# A minibinder against a DinB family protein from Nonomuraea

The target was a DinB family protein from Nonomuraea.

Target sequence: MTAHDEDPAIAVADMVAHVLRLAATWTRWDGVPRHVDDRVYTPHKAIRRVADHMIDHLAEVEARLAGLPTIPDHWHASAITTEQDMAPFTKDDLDEAVSRLNRLAQIWTVRLGSLTEHRLDNSPGEGWSIRRVALHLAGSTYYADAVGVMPE

Starting binder sequence: VLSPEEVARRVAEVKRLMEEYLRRNPGRVRGNPPYYRLWILYDRVMVAAKRDAASFEEARRAFLEALRELEQ

Predicted starting complex, target first:
Amino acid sequence: MTAHDEDPAIAVADMVAHVLRLAATWTRWDGVPRHVDDRVYTPHKAIRRVADHMIDHLAEVEARLAGLPTIPDHWHASAITTEQDMAPFTKDDLDEAVSRLNRLAQIWTVRLGSLTEHRLDNSPGEGWSIRRVALHLAGSTYYADAVGVMPE
Amino acid sequence: VLSPEEVARRVAEVKRLMEEYLRRNPGRVRGNPPYYRLWILYDRVMVAAKRDAASFEEARRAFLEALRELEQ
Repeated sequence: MTAHDEDPAIAVADMVAHVLRLAATWTRWDGVPRHVDDRVYTPHKAIRRVADHMIDHLAEVEARLAGLPTIPDHWHASAITTEQDMAPFTKDDLDEAVSRLNRLAQIWTVRLGSLTEHRLDNSPGEGWSIRRVALHLAGSTYYADAVGVMPE
Repeated sequence: VLSPEEVARRVAEVKRLMEEYLRRNPGRVRGNPPYYRLWILYDRVMVAAKRDAASFEEARRAFLEALRELEQ
């Protein structure tokens, strides 16, 4: 076992903490969409993308642990920018984001903590292990970083 | 699956036009639906560029029409 960065539960929790730290500044968003890597990001889109990844990957993990076949991911709708993504980011929006993402992080922490190393590292065929899925999910800081910190 | 270079060639026109538009219109316009619609359509082109040619051309056409209407 190498450094702490191999603990997927800590990685997911740290990702959510990072996202919410940045989101706390987005009530001051200037209303200008961010253009990063040829894609468009806003405070609402970033929160939505993070939450969608947490939900979709949790569904994958839970289906596998229940011995169910995973349903193929045919969605790319989460990636599409919507009119709702262009809305101001209010104090109520921040409150909802804090509540929703922390509740999802709690479930991820419990599930990952319940698994043996064998269960975490088992790779189905050419698919990803649960550990790899969780560490990929932890890369969702990207969506918040694309919006960035709004100055005082 | 298109290579990054093939995707880049597909989107070059739309990227240039958007960059030129933003340069000519540097202020944001909070509450301006056509401005935000242009951003939405721009992003749709970037998504569609990785798909089939018909999807890309549909997205491109919508972006170009929205840009033309904004610049009238």

All structures and outcomes described here were predicted computationally, and none was tested by experiment.

## The center of binder helix 2

The first variant introduced R30K, D43N and R51E into the starting binder, which served as the parent sequence. Binder D43 had formed salt bridges with target R39 and K45, hydrogen-bonded to target T81 and the V40 backbone, and packed against those last residues. Binder R30 had only grazed target D30 and G31, and R51 had no stable contact. The mutations made predicted binding much weaker and were discarded. The binder could not be placed reliably, possibly because neutral asparagine cannot form salt bridges.

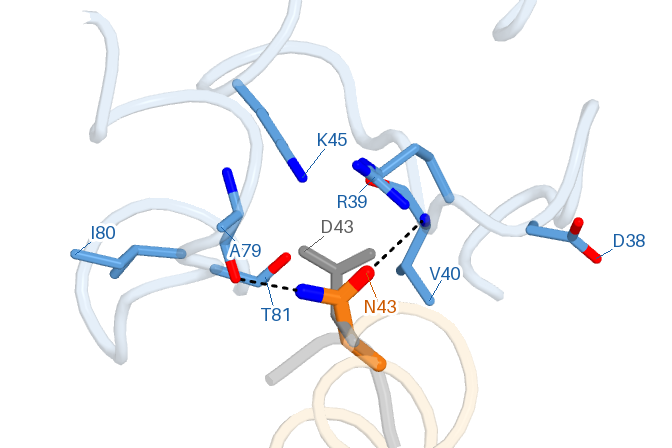
Binder D43N near target R39, V40, K45 and T81, with the old side chain in gray, the new one in orange and target residues in blue. Here and below, any dashes link polar atoms that lie close in one sampled model; the text follows the consensus of the predictions, so the two can differ.

Y42H and D43Y altered the same aspartate and its neighbor Y42, which had hydrogen-bonded to target H35 and rested against target H35 and V40. The variant was predicted to be a far poorer binder than the parent sequence. No dependable binding mode emerged. A bulky, uncharged ring probably suited the aspartate's site badly, although the shorter side chain at 42 may also have mattered.

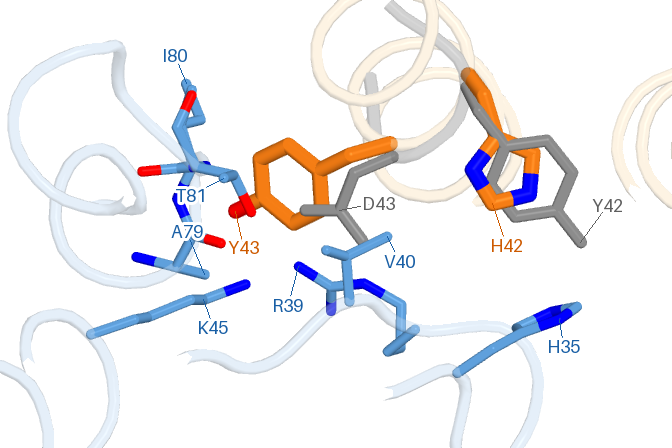
Binder D43Y and Y42H superimposed on the parent pose, with target H35, R39, V40 and K45.

Y42N was next paired with M46E, which replaced a methionine lying against target D38. In the model, the pair appeared to leave the binder much worse at binding the target, and its position was uncertain even with D43 intact. Loss of aromatic packing and repulsion between the new glutamate and target D38 were both plausible causes.

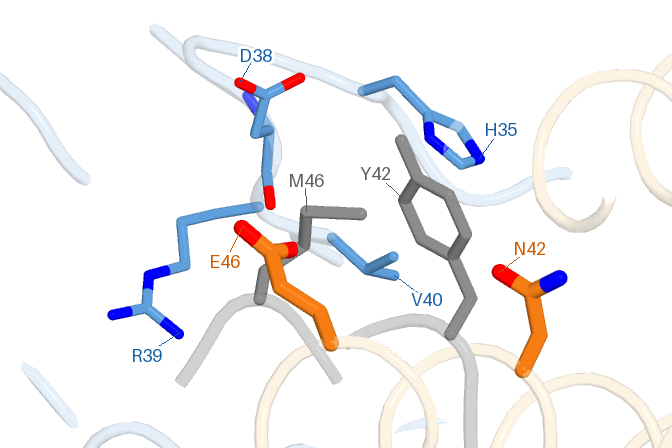
Binder Y42N and M46E with target H35, D38, R39 and V40.

K15H and D43E lengthened the acid at 43 and replaced a helix 1 lysine that had packed and formed a salt bridge with target D38. Relative to the parent sequence, they greatly weakened the predicted association. Binder H15 made no stable contact, and Y42 lost its packing against target V40. E43 kept the salt bridge to target K45 and hydrogen bonds to V40 and T81, but merely packed against R39. Preserving the charge thus did not preserve the pairing, and either lost salt bridge could have contributed.

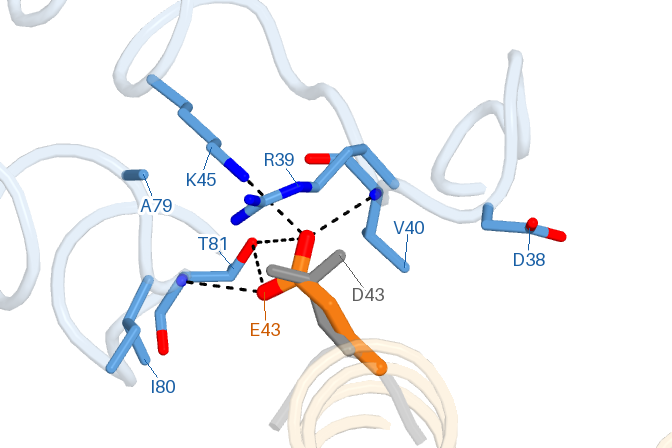
Binder D43E with target R39, V40, K45 and T81.

R28H, M46H and V47P changed, respectively, a loop residue without stable target contact, the methionine beside target D38 and a valine that brushed target R39. They left the modelled hold on the target about as it was, and the parent sequence was retained. H46 and P47 both lay against target R39. Binder V11 gained packing against target D38 as K15 lost it, and binder E19 reached target H35. These positions seemed tolerant, although gains and losses may have cancelled.

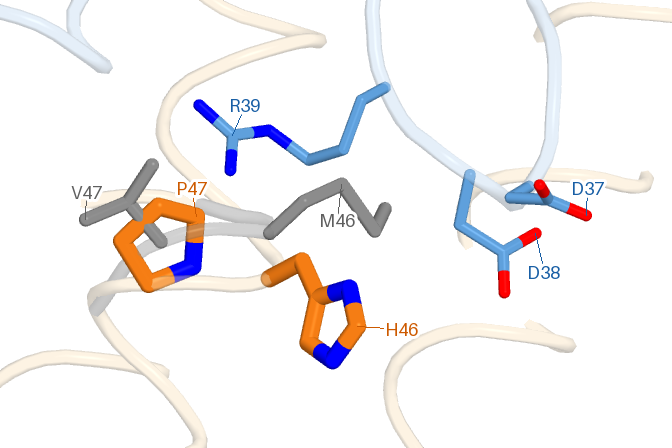
Binder M46H and V47P with target D37, D38 and R39.

D43E recurred with M46Y and with R44F, at an arginine that had lightly touched target I80. In predicted binding, this variant was severely impaired. E43 again formed a salt bridge with target K45 but not R39, Y46 lay against target H35 and D38, and F44 found no lasting partner. Binder K15 disengaged from target D38, and binder Y36 lost its hydrogen bond to the target G31 backbone. The new packing apparently could not offset these polar losses.

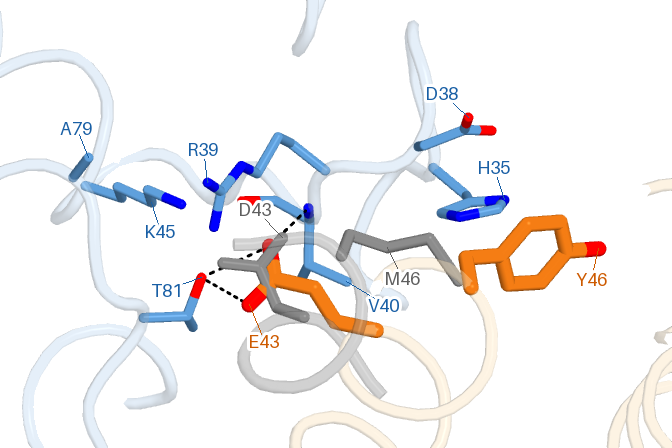
Binder D43E and M46Y with target H35, D38, R39 and K45.

## The aromatic face of helix 2 and its surroundings

R28H was combined with W39F, at a tryptophan that had spanned target P33, H35 and V40. The pair made predicted binding weaker. F39 still touched target P33 and V40 but not H35, which gained contact with binder L22. H28 grazed target V32, and binder E19 approached the similarly charged target D38. Because R28H had appeared in a neutral variant, the smaller ring was the likelier cause.

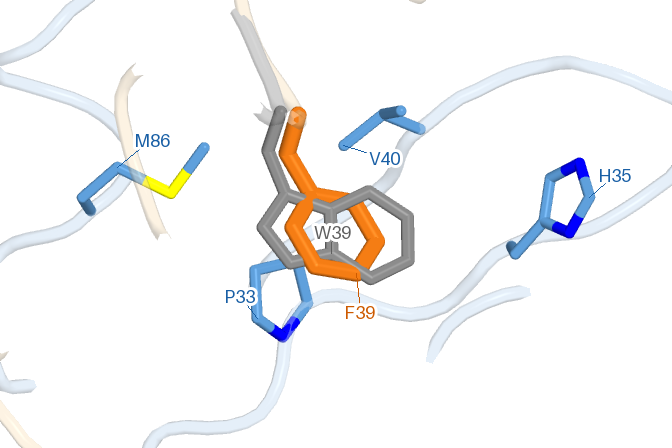
Binder W39F with target P33, H35, V40 and M86.

Y36L and D43V replaced the aspartate and a tyrosine that had hydrogen-bonded to the target G31 backbone while lying against target P33 and M86. The computation indicated a much poorer binder than the parent sequence, with no well-defined complex. Neither aliphatic side chain can reproduce the original polar interactions, which probably accounted for the loss.

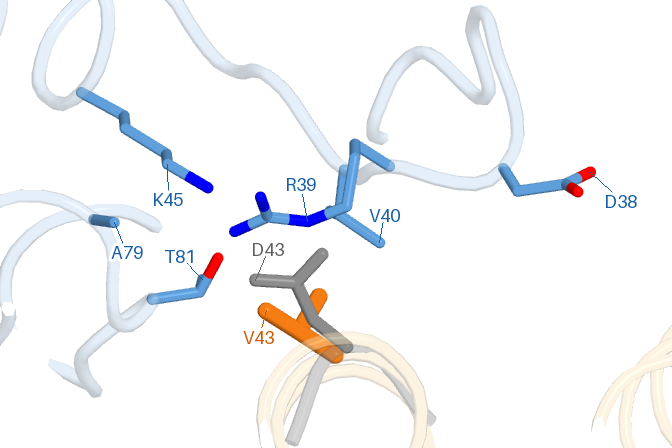
Binder D43V overlaid on the parent pose, with target R39, V40, K45 and T81.

K15F and R28L replaced the lysine paired with target D38 and the non-contacting loop arginine. In the model, they appeared to leave the binder far worse at engaging the target. F15 packed against target H35 instead of D38, while L28 made no stable contact. The missing salt bridge offered the most direct explanation, although an effect on the loop could not be excluded.

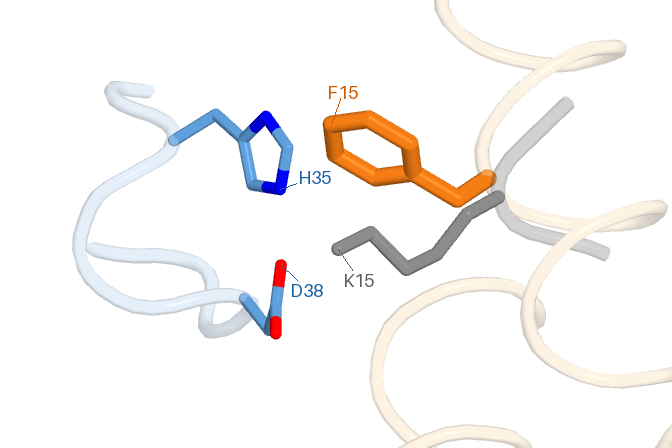
Binder K15F with target H35 and D38.

K15R and D43R kept a positive charge opposite target D38 and reversed the charge opposite target R39 and K45. Relative to the parent sequence, they sharply weakened the computed association. No reliable placement was found, as might be expected for an arginine facing basic residues.

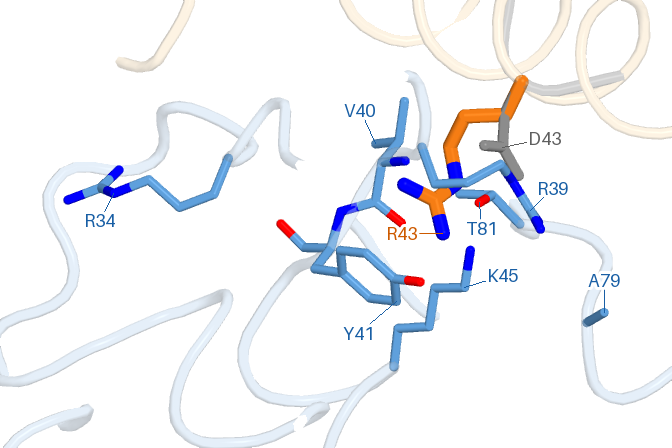
Binder D43R superimposed on the parent pose, with target R39, V40, K45 and T81.

R28V in the loop accompanied Y42R, at the tyrosine bridging target H35 and V40. The mutations left the predicted hold on the target much looser. R42 retained hydrogen bonding and packing with target H35 but lost V40. Binder R44 settled against target I80, and V28 had no stable contact. This suggested that the ring's packing against target V40 mattered, although the loop mutation may have shared responsibility.

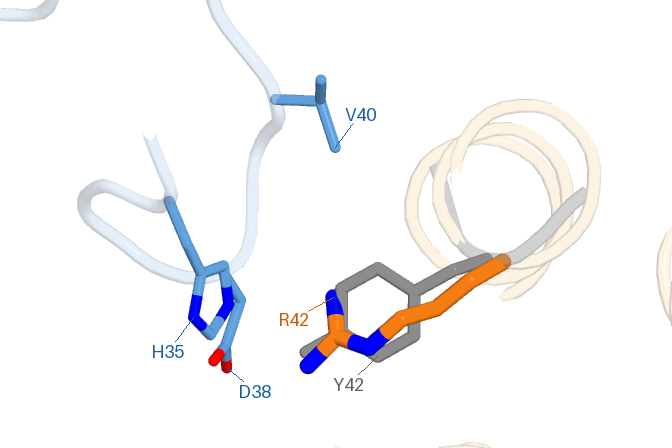
Binder Y42R with target H35, D38 and V40.

R28I and D43H changed the same loop position and the salt-bridging aspartate. Modelled binding was heavily impaired, and the binder had no dependable orientation. Since binder R28 had made no stable contact, the likelier cause was the exchange of a small carboxylate for a larger, mostly neutral ring.

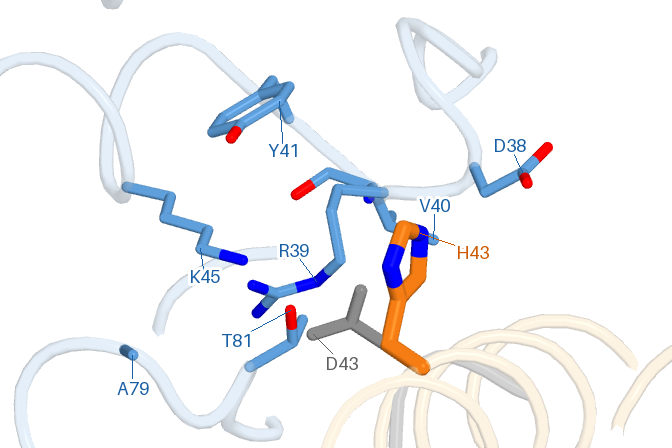
Binder D43H overlaid on the parent pose, with target R39, V40, K45 and T81.

R28V and D43Y were joined by I40H, at an isoleucine that had nestled against target T81, T82, E83 and M86. Together they made predicted binding far weaker, and no contacts could be assigned reliably. Histidine may have disturbed the isoleucine's packing, but D43Y had already appeared in a much poorer variant, so the effect at 40 remained unresolved.

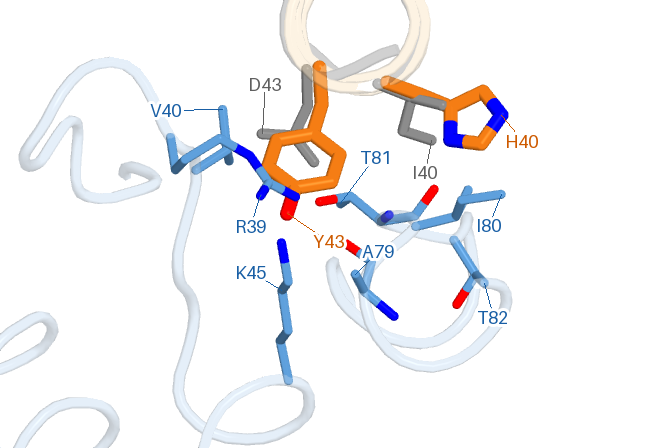
Binder D43Y and I40H superimposed on the parent pose, with target R39, K45, T81 and T82.

Y36F and V47R removed the hydroxyl from the tyrosine bonded to target G31 and replaced the valine near target R39. The variant was expected to be a far poorer binder than the parent sequence. Its bound arrangement was uncertain, leaving both a lost hydrogen bond and repulsion between binder R47 and target R39 as possible explanations.

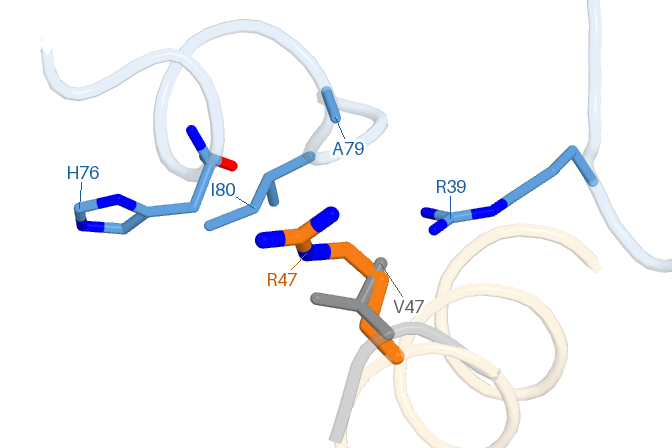
Binder V47R with target R39, H76, A79 and I80.

W39Y and D43Q altered the tryptophan covering target P33, H35 and V40 and the aspartate paired with target R39 and K45. In the model, they appeared to leave the binder much worse at binding, without a credible docked position. A smaller ring and a neutral amide probably compromised packing and charge pairing. The starting binder therefore remained the parent sequence.

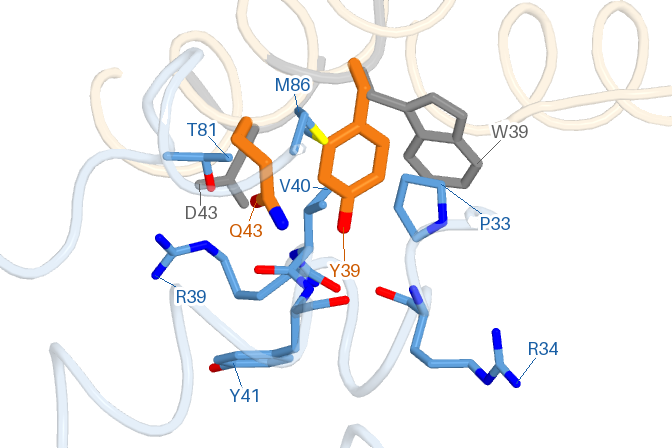
Binder D43Q and W39Y overlaid on the parent pose, with target P33, R39, V40 and T81.

## The flanks near target H76 and H35

V11A in helix 1 and A48E and R51Y in helix 2 changed residues that had no stable target contact. Relative to the parent sequence, they strengthened the predicted association, and all three were carried forward. E48 hydrogen-bonded to target H76, and Y51 packed against it. Binder Y42 gained packing with target D38 and a hydrogen bond to its backbone, although binder E19 also brought a like charge near that aspartate. Extending the interface to target H76 plausibly helped, but no mutation was tested alone.

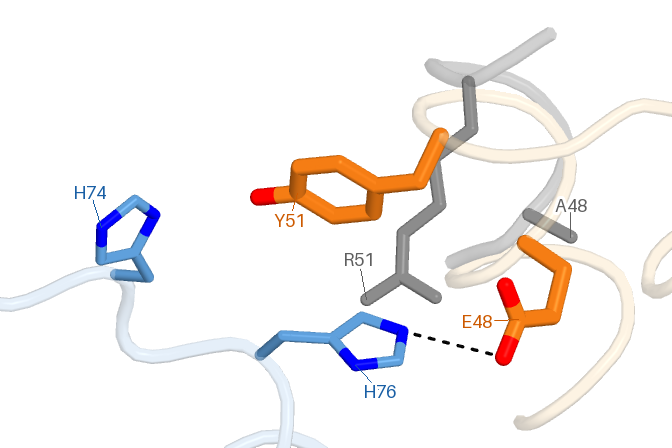
Binder R51Y and A48E with target H74 and H76.

In the new parent sequence, R10E changed a non-contacting helix 1 residue, and Y51H replaced the tyrosine resting on target H76. They left the modelled hold on the target tighter, and both were retained. Neither new residue made a stable contact, and binder Y42 lost its packing against target D38, so the contacts did not explain the gain.

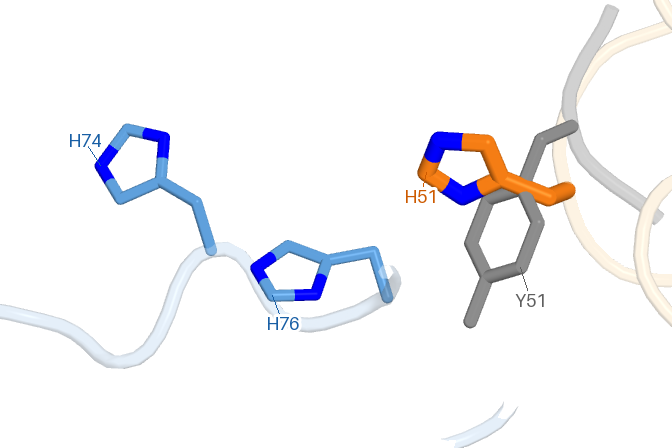
Binder Y51H with target H74 and H76.

P34A in helix 2 and E69R in helix 3 replaced residues with no lasting target contact. Predicted binding was essentially unchanged, and the parent sequence was kept. Neither replacement engaged the target, which probably explained the lack of effect.

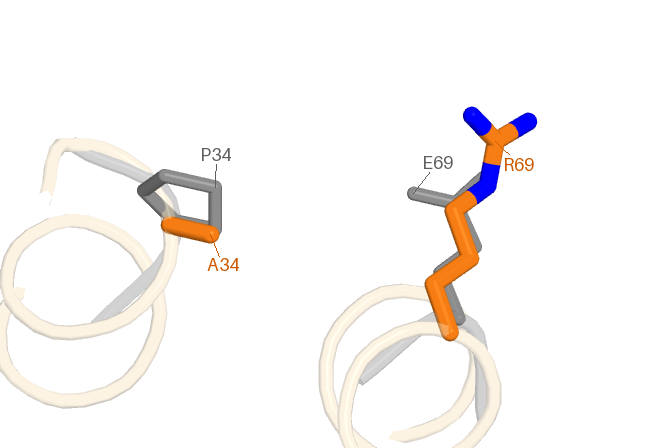
Binder P34A and E69R, with no target residue near enough to be drawn.

P34A was then combined with M18F, at a helix 1 methionine that had no stable contact. The pair made predicted binding stronger and was adopted. Binder F18 and E19 both packed against target H35, binder Y42 regained its packing against target D38, and A34 made no stable contact. Because P34A had appeared in a neutral variant, fuller coverage of target H35 through M18F was the likelier source of the gain.

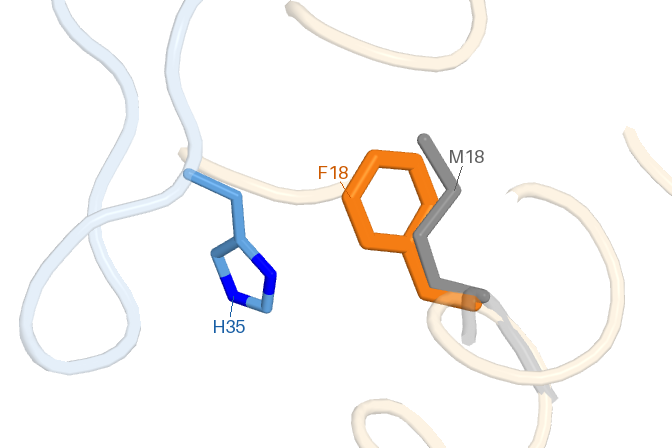
Binder M18F with target H35.

## The interface as a whole

The best design carried R10E, V11A, M18F, P34A, A48E and R51H relative to the starting binder. It was predicted to bind far better than that binder, and its interface was modelled with confidence.

Final binder sequence: VLSPEEVAREAAEVKRLFEEYLRRNPGRVRGNPAYYRLWILYDRVMVEAKHDAASFEEARRAFLEALRELEQ

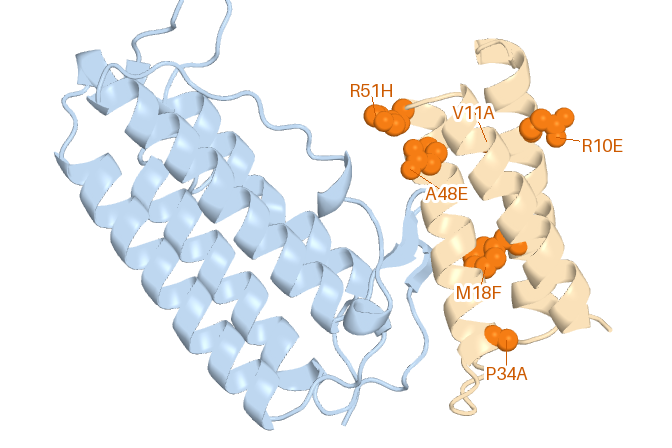
The final complex, with the target in pale blue, the binder in pale orange and side chains that differ from the start as orange spheres.

The predictions favored an aspartate at binder position 43, where a short acid paired with target R39 and K45 and hydrogen-bonded to V40 and T81. Every variant that replaced it, even with glutamate, fared far worse, although each also carried other mutations. Around it, the favored binder kept Y36 against target G31, P33 and M86, the large ring of W39 across target P33 to H35 and V40, and Y42 against target H35, D38 and V40. Hydrophobic I40 lay along target T81 to E83 and M86, and positively charged K15 faced target D38.

Predicted gains came with this core intact and its surroundings changed. The favored additions included an aromatic residue at binder position 18 beside target H35, and a hydrogen-bonding glutamate at 48 with a ring at 51 beside target H76. In the final complex, both E48 and H51 packed against target H76, while binder R44 and V47 met target I80 and A79, respectively. The predictions disfavored variants that gave up the salt bridges, trimmed or replaced the core aromatic residues, or placed an acid at binder position 46 near target D38 or an arginine at 43 or 47 near target R39.